An arginine sits in a loop at this site on 60S ribosomal protein L27 from Nematocida, offering a positive charge and several hydrogen-bond donors. Nearby are a methionine on a strand and the valines that end the chain. All structures and binding effects described here are computed, not measured in a laboratory.

The target sequence is: MLFDKETVVILSKGKYAGCKGVIVEEIKKGDKFEYVTIVGLAKAPVPVTENMTDRQKKRRESVKCFVKKMNIRHLMSTKYKMENVFDKMQIVDTTDMSEKVCLVKEAEKLFKAAYANNPAHWVFKKQVV

The starting design, a 91-residue minibinder, is: SEEEEEIKELELELEEVFSPKNLKKIKKNYKKLLKIIEKKEKRINPAAFSYIYKSLLSGKEPGEIVKEFVEIVPGGIKELRRVFSFVKRVN

In silico complex, binder last:
Amino acid sequence: MLFDKETVVILSKGKYAGCKGVIVEEIKKGDKFEYVTIVGLAKAPVPVTENMTDRQKKRRESVKCFVKKMNIRHLMSTKYKMENVFDKMQIVDTTDMSEKVCLVKEAEKLFKAAYANNPAHWVFKKQVV
Amino acid sequence: SEEEEEIKELELELEEVFSPKNLKKIKKNYKKLLKIIEKKEKRINPAAFSYIYKSLLSGKEPGEIVKEFVEIVPGGIKELRRVFSFVKRVN
């Protein structure tokens, strides 16, 4: 319900505290601890202007993502959803560095495409805190 | 409307509960308060308490905080009331 797949959340703890993310794997029934898998934005894309150098434009347009399994007690749920962006993304064993790098790169591509389609989406707004 | 009146009441309550004096106390005890919420306040999400606290430290006005929280968080009015009640009990 509050932490359903495709829900946008704010992280409150850890390295990525203050970042926004999207739930891509729900709580498994019967688990003692309520963990979800999040694809998050470590660096969200921002608009560029024509006066910027190519280096400035590249930096501002870049997207940096993370994929992390987190306890829902360290997440603030929101009313916002990001549907049909990560639905085909396979959540594989994130302990394998090679597969984790690929997963993160896929997430960055998907977020960048989502930004191109809807740059006003709440997930891309700057976190005040 | 009824919701608008509740939001205005919550704005006033936030100013009272998180007065500058109380906020100083909360800052000193922040980690302890988070642990208490995690262990004893099953109906309060620790992330909600953290969000309100950090928003105040960033300089946001109480009215802005309440409006944003209610807009963003499902059941935000009830969550705010739970957080405020907790802070009153420990201060």

At the outset, backbone atoms in the binder's second helix and the following loop hydrogen-bond to the target's Arg73. The third and fourth helices cover the target's Met76, and the fourth also reaches its Lys79, Tyr80 and Trp122. Each trial changes binder residues and is compared with the working design, the best so far.

Following Glu38→Asp and Ala48→Pro, the complex shows improved predicted binding. In the second helix, Glu38 meets the target's Arg73 through its backbone, whereas the shorter Asp forms a salt bridge. In the third, Pro48 rests against the target's Met76, which Ala only grazes. Charge pairing and closer packing may both contribute, and both changes enter the working design.

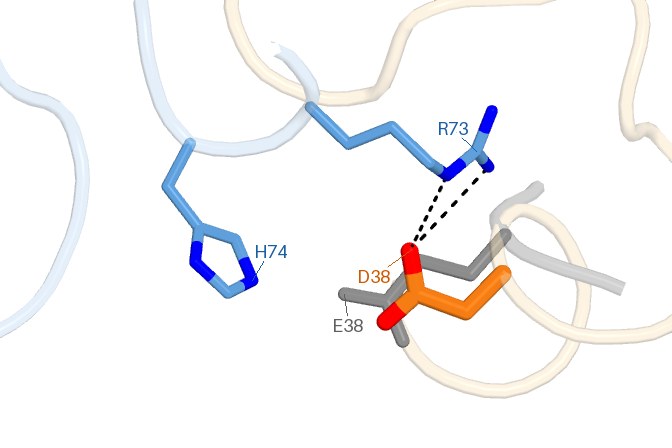
Glu38→Asp beside target Arg73 and His74, with the old side chain gray, the new one orange and target residues blue. Each close-up shows one of several predicted models, with close polar atoms joined by dashes; the text goes by what most predictions agree on, which may be fewer bonds.

With Glu16→Lys and Lys42→Pro, what happens to predicted binding is that it goes up. Position 16, in the first helix, has no lasting target contact either way, and loop position 42 keeps its backbone hydrogen bond to the target's Arg73. The contacts do not explain the gain, though proline may stiffen the loop. Both changes are kept.

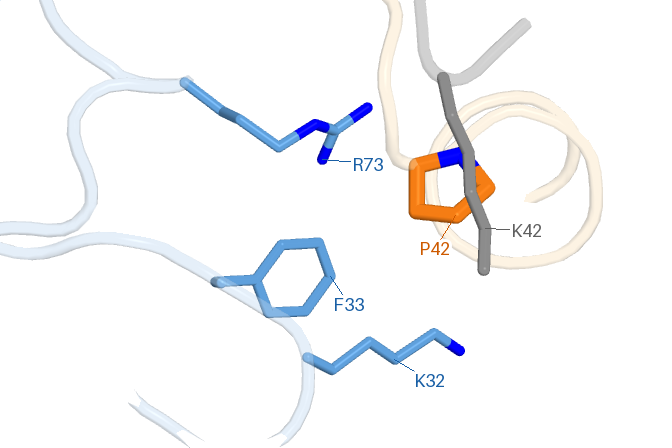
Lys42→Pro near target Lys32, Phe33 and Arg73.

In essence, Pro46→Tyr with Val73→Tyr pushes predicted binding downward. In the third helix, position 46 leaves the target's Arg73 to lie against and hydrogen-bond with its His74. The binder's new Tyr73, in a loop, touches target Ser77 as well as Met76, but binder Lys60 loses its hydrogen bond to target Val128. The added reach apparently does not repay what is lost, and neither change stays.

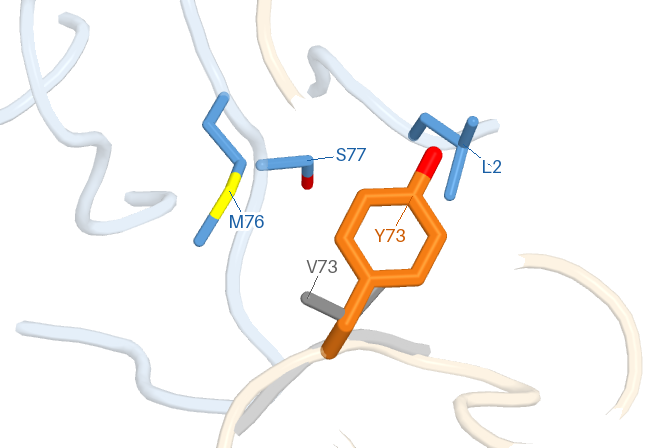
Val73→Tyr with target Leu2, Met76 and Ser77.

With Ala47→Tyr and Lys54→His, both in the third helix, the modelled association seems to deteriorate sharply. Ala47 fits against the target's Leu75 and Met76; Tyr leaves Leu75 and extends to Ile10, Ser12 and Gln127. His54 touches target Val129 but lacks the lysine's hydrogen bond to the Ser12 backbone. Binder Asn45 also releases target Ile72 and Arg73, suggesting that the ring props the surfaces apart. The pair is dropped.

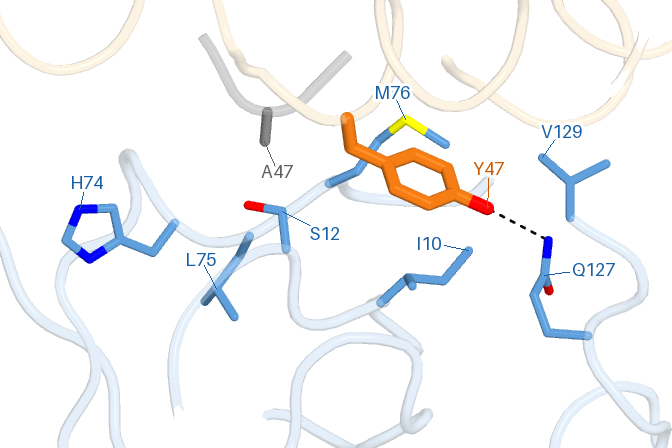
Ala47→Tyr among target Ile10, Ser12, Leu75, Met76 and Gln127.

Asp38→Leu with Ile72→Gln merits a look because it greatly impairs predicted binding. Leu38 touches the target's His74 but cannot form the salt bridge to Arg73. Gln72, in the fourth helix, keeps the backbone bond to target Lys79 while putting a polar amide against Tyr80 and Trp122, aromatic neighbors that probably suit isoleucine better. Either change could be responsible, and both are discarded.

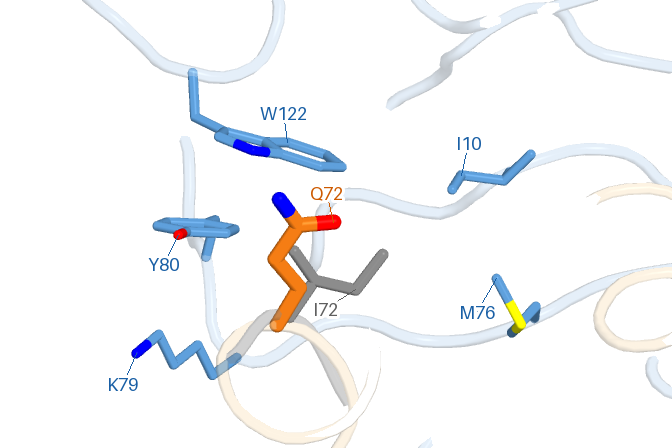
Ile72→Gln beside target Lys79, Tyr80 and Trp122.

The variant carrying Ala47→Asn and Val73→Thr is, as modelled, seemingly a far weaker binder. It finds no reliable placement, so its contacts cannot be read. Both original residues touch the target's Met76, and polar replacements plausibly suit that hydrophobic side chain poorly. The working design stands.

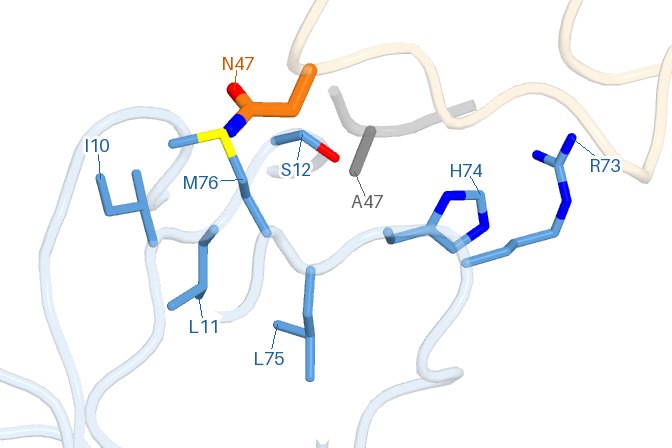
Ala47→Asn near target His74, Leu75 and Met76.

Following Ala47→Gly and Pro48→Gly, the complex shows severely impaired predicted binding. Close packing with the target's Leu75 and Met76 dwindles to a graze, and binder Pro42 and Ile44 lose their backbone bonds to target Arg73. Adjacent glycines remove nonpolar surface and probably loosen the start of the third helix. Neither is retained.

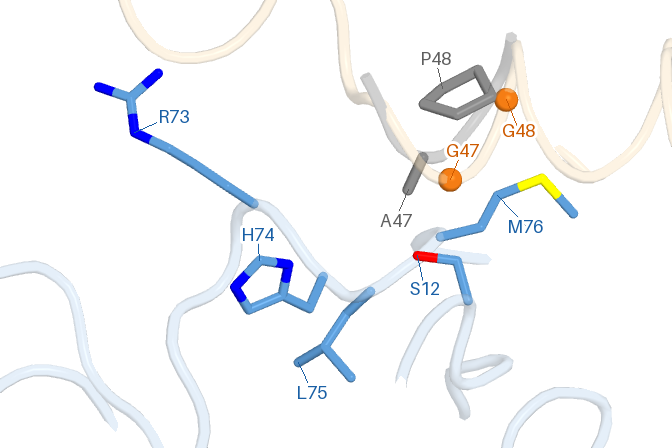
Ala47→Gly and Pro48→Gly opposite target Arg73, Leu75 and Met76.

With Ala47→Leu and Ser55→Ala, predicted binding goes down steeply. Like tyrosine, Leu47 trades the target's Leu75 for Ile10 and Ser12, while binder Ile44 and Asn45 let go of target Arg73. Position 55, in the third helix, loses only a faint touch on target Val129. The recurring pattern suggests that even a nonpolar group can be too large at 47. Both changes are set aside.

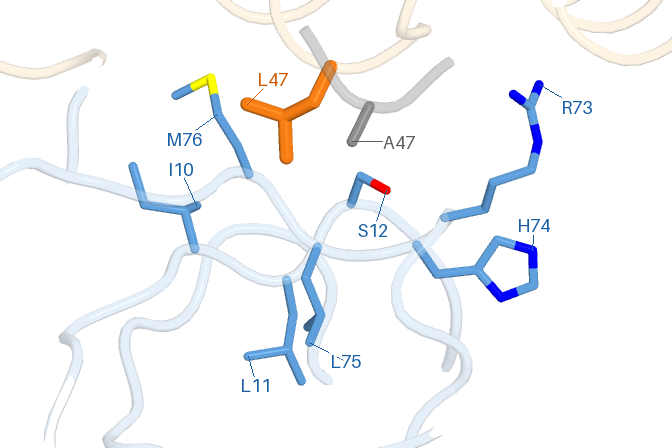
Ala47→Leu among target Ile10, Ser12, Leu75 and Met76.

Together, Ile37→Lys and Phe69→Ser push predicted binding far downward, leaving no dependable arrangement of the complex. Ile37, in the second helix, only brushes the target's Arg73, as Phe69 in the fourth does its Met76. Lysine may repel the arginine, or losing the ring may weaken the binder's own core. Neither change goes forward.

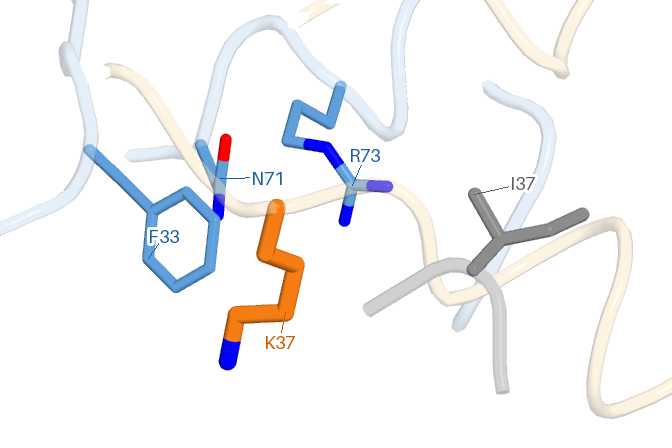
Ile37→Lys, laid onto the earlier design's pose, near target Phe33, Asn71 and Arg73.

With Arg43→Gly and Tyr51→Leu, the modelled association seems to improve. Loop position 43 stays clear of the target. In the third helix, Leu51 gives up the tyrosine's hydrogen bond to target Gln127, keeps Ile10 and Met76, and adds Ser12 and Val129. Binder Ser55 and Glu64 now engage target Val128, and binder Glu68 meets target Gln127. The smaller side chain may let the target's tail settle closer, although glycine could also help the loop turn. Both changes join the working design.

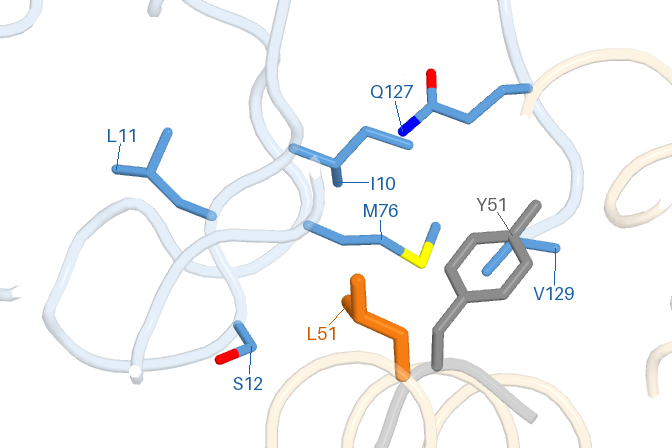
Tyr51→Leu among target Ile10, Ser12, Met76, Gln127 and Val129.

Pro46→Ala with Ala47→Gln deserves attention because it strongly impairs predicted binding. Ala46 loses the proline's contact with the target's Arg73. Gln47 hydrogen-bonds to that arginine's backbone, but the binder shifts, and its Pro42, Ile44 and Asn45 lose hydrogen bonds to the same target loop. The new bond seems a poor exchange for that network, and the pair is dropped.

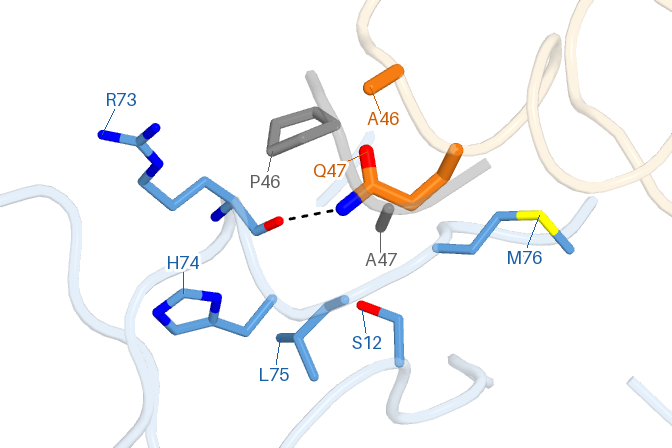
Ala47→Gln and Pro46→Ala beside target Arg73, His74, Leu75 and Met76.

The Ile37→Ser, Glu68→Trp variant, modelled with the target, is seemingly no different as a binder. Ser37 gains hydrogen bonding to the target's Arg73. In the fourth helix, Trp68 lies against target Ile10, Met76 and Val129, but forfeits the glutamate's hydrogen bonds to the backbone of Val128 and Val129. Gains and losses may cancel, and the working design remains.

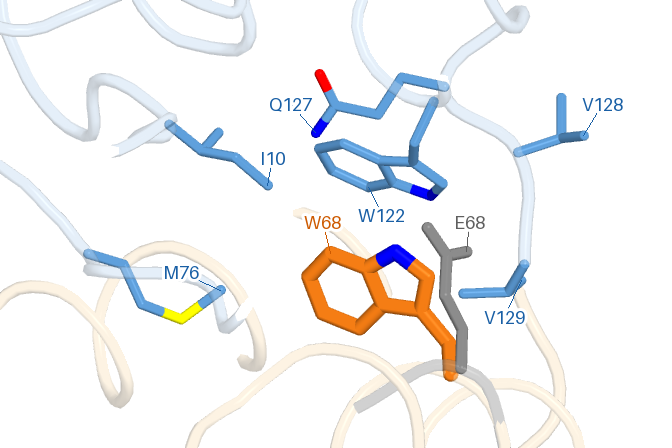
Glu68→Trp with target Ile10, Met76, Val128 and Val129.

Following Pro42→Leu and Lys60→Glu, the complex shows essentially unchanged predicted binding. Position 42 loses its backbone bond to the target's Arg73, but binder Ile37 and Asp38 supply replacements. Loop position 60 touches target Val128 with either charge, suggesting that this contact depends on the side chain's carbon stem. Neither change is adopted.

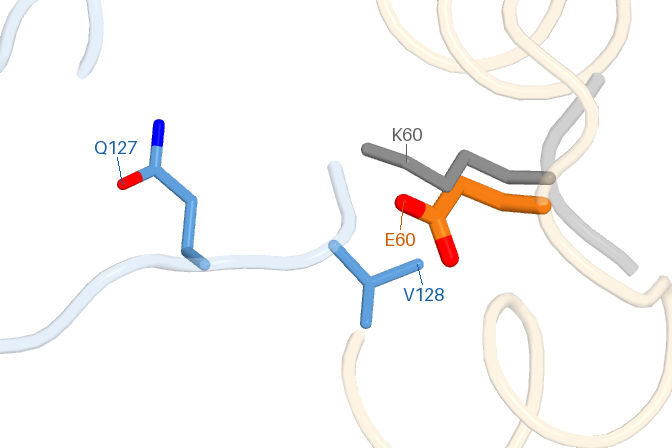
Lys60→Glu beside target Gln127 and Val128.

What Ser55→Asp and Glu64→Tyr do to predicted binding is send it far down, with no trustworthy pose remaining. Ser55 ordinarily hydrogen-bonds to the backbone of the target's Val128, and Glu64, in the fourth helix, leans on that valine. A new charge and a bulky ring may be more than this spot accommodates. Both are discarded.

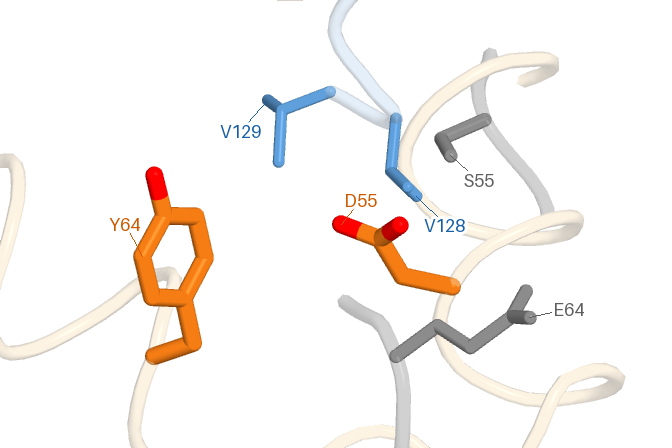
Glu64→Tyr and Ser55→Asp near target Val128 and Val129.

Put simply, Pro42→Ile with Glu79→Gln pushes predicted binding downward. Position 79, in the fifth helix, makes no steady contact in either form. Binder positions 42 and 44 both lose their backbone bonds to the target's Arg73, and no replacements appear as they do in the leucine variant, which may explain the difference. The working design stands.

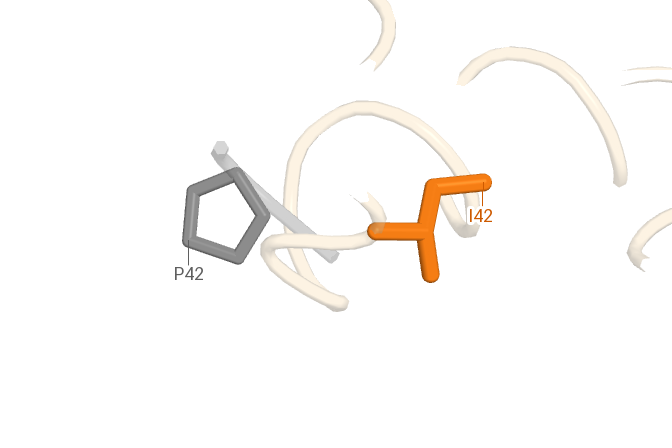
Pro42→Ile, with the old binder laid onto the new pose and no target residue close enough to draw.

With Glu64→Asp and Phe69→Gly, the modelled association seems to deteriorate badly, and the binder's placement becomes uncertain. Position 64, which touches the target's Val128, is shortened, and the ring that now spans its Met76 and Val129 is removed. Both variants lacking Phe69 lose a defined pose, hinting at a structural role, though each carries another change. Neither change is kept.

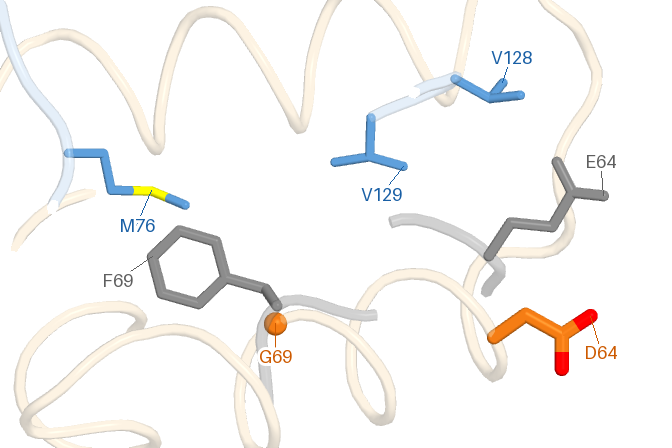
Phe69→Gly and Glu64→Asp opposite target Met76, Val128 and Val129.

Ile44→Glu with Ser55→Asp is worth examining because it greatly impairs predicted binding. Despite its complementary charge, Glu44 only skims the target's Arg73, and the loop's backbone bonds from positions 42 and 44 disappear. Asp55 touches target Val129 but loses the bond to Val128; unlike serine, a carboxylate cannot donate a hydrogen bond. Both ends of the interface appear to suffer, and the pair is dropped.

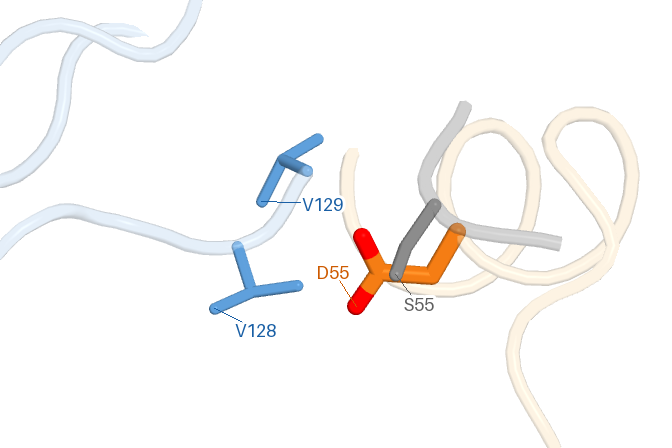
Ser55→Asp beside target Val128 and Val129.

The best design overall carries Glu16→Lys, Glu38→Asp, Lys42→Pro, Arg43→Gly, Ala48→Pro and Tyr51→Leu. It is predicted to bind far better than the start, with a confidently modelled interface.

Its sequence is: SEEEEEIKELELELEKVFSPKNLKKIKKNYKKLLKIIDKKEPGINPAPFSLIYKSLLSGKEPGEIVKEFVEIVPGGIKELRRVFSFVKRVN

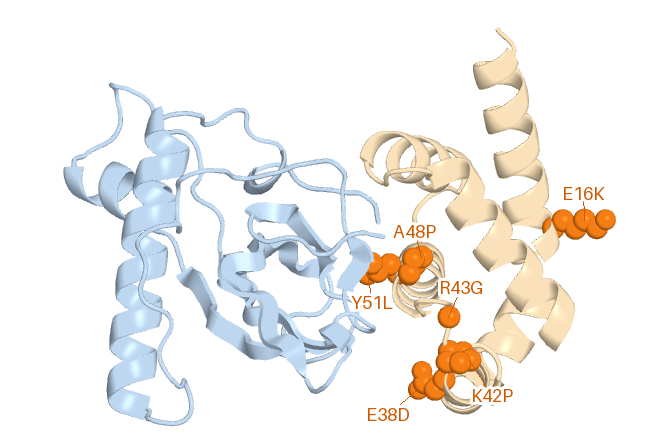
The final complex, target pale blue and binder pale orange, with side chains that differ from the start shown as orange spheres.

Because changes come in pairs, the preferences of single positions remain inferences. Around the target's Arg73, the predictions favor a short acid at binder position 38, backbone hydrogen bonds from Pro42 and Ile44, and close contact from Asn45 and Pro46. Over the target's Met76, they favor a snug nonpolar surface made of the binder's Ala47, Pro48, Leu51, Phe69 and Val73. Alanine seems especially well matched, since every variant with a larger, smaller or polar residue at 47 fares far worse.

The target's tail appears to want backbone hydrogen bonds from binder Ser55 and Glu68, although tryptophan at 68 and either charge at 60 seem tolerable. Its Tyr80 and Trp122 seem suited to a hydrophobic residue at binder position 72. The predictions disfavor aspartate at 55, removal of the ring at 69, and new contacts gained at the expense of the hydrogen bonds around the target's arginine.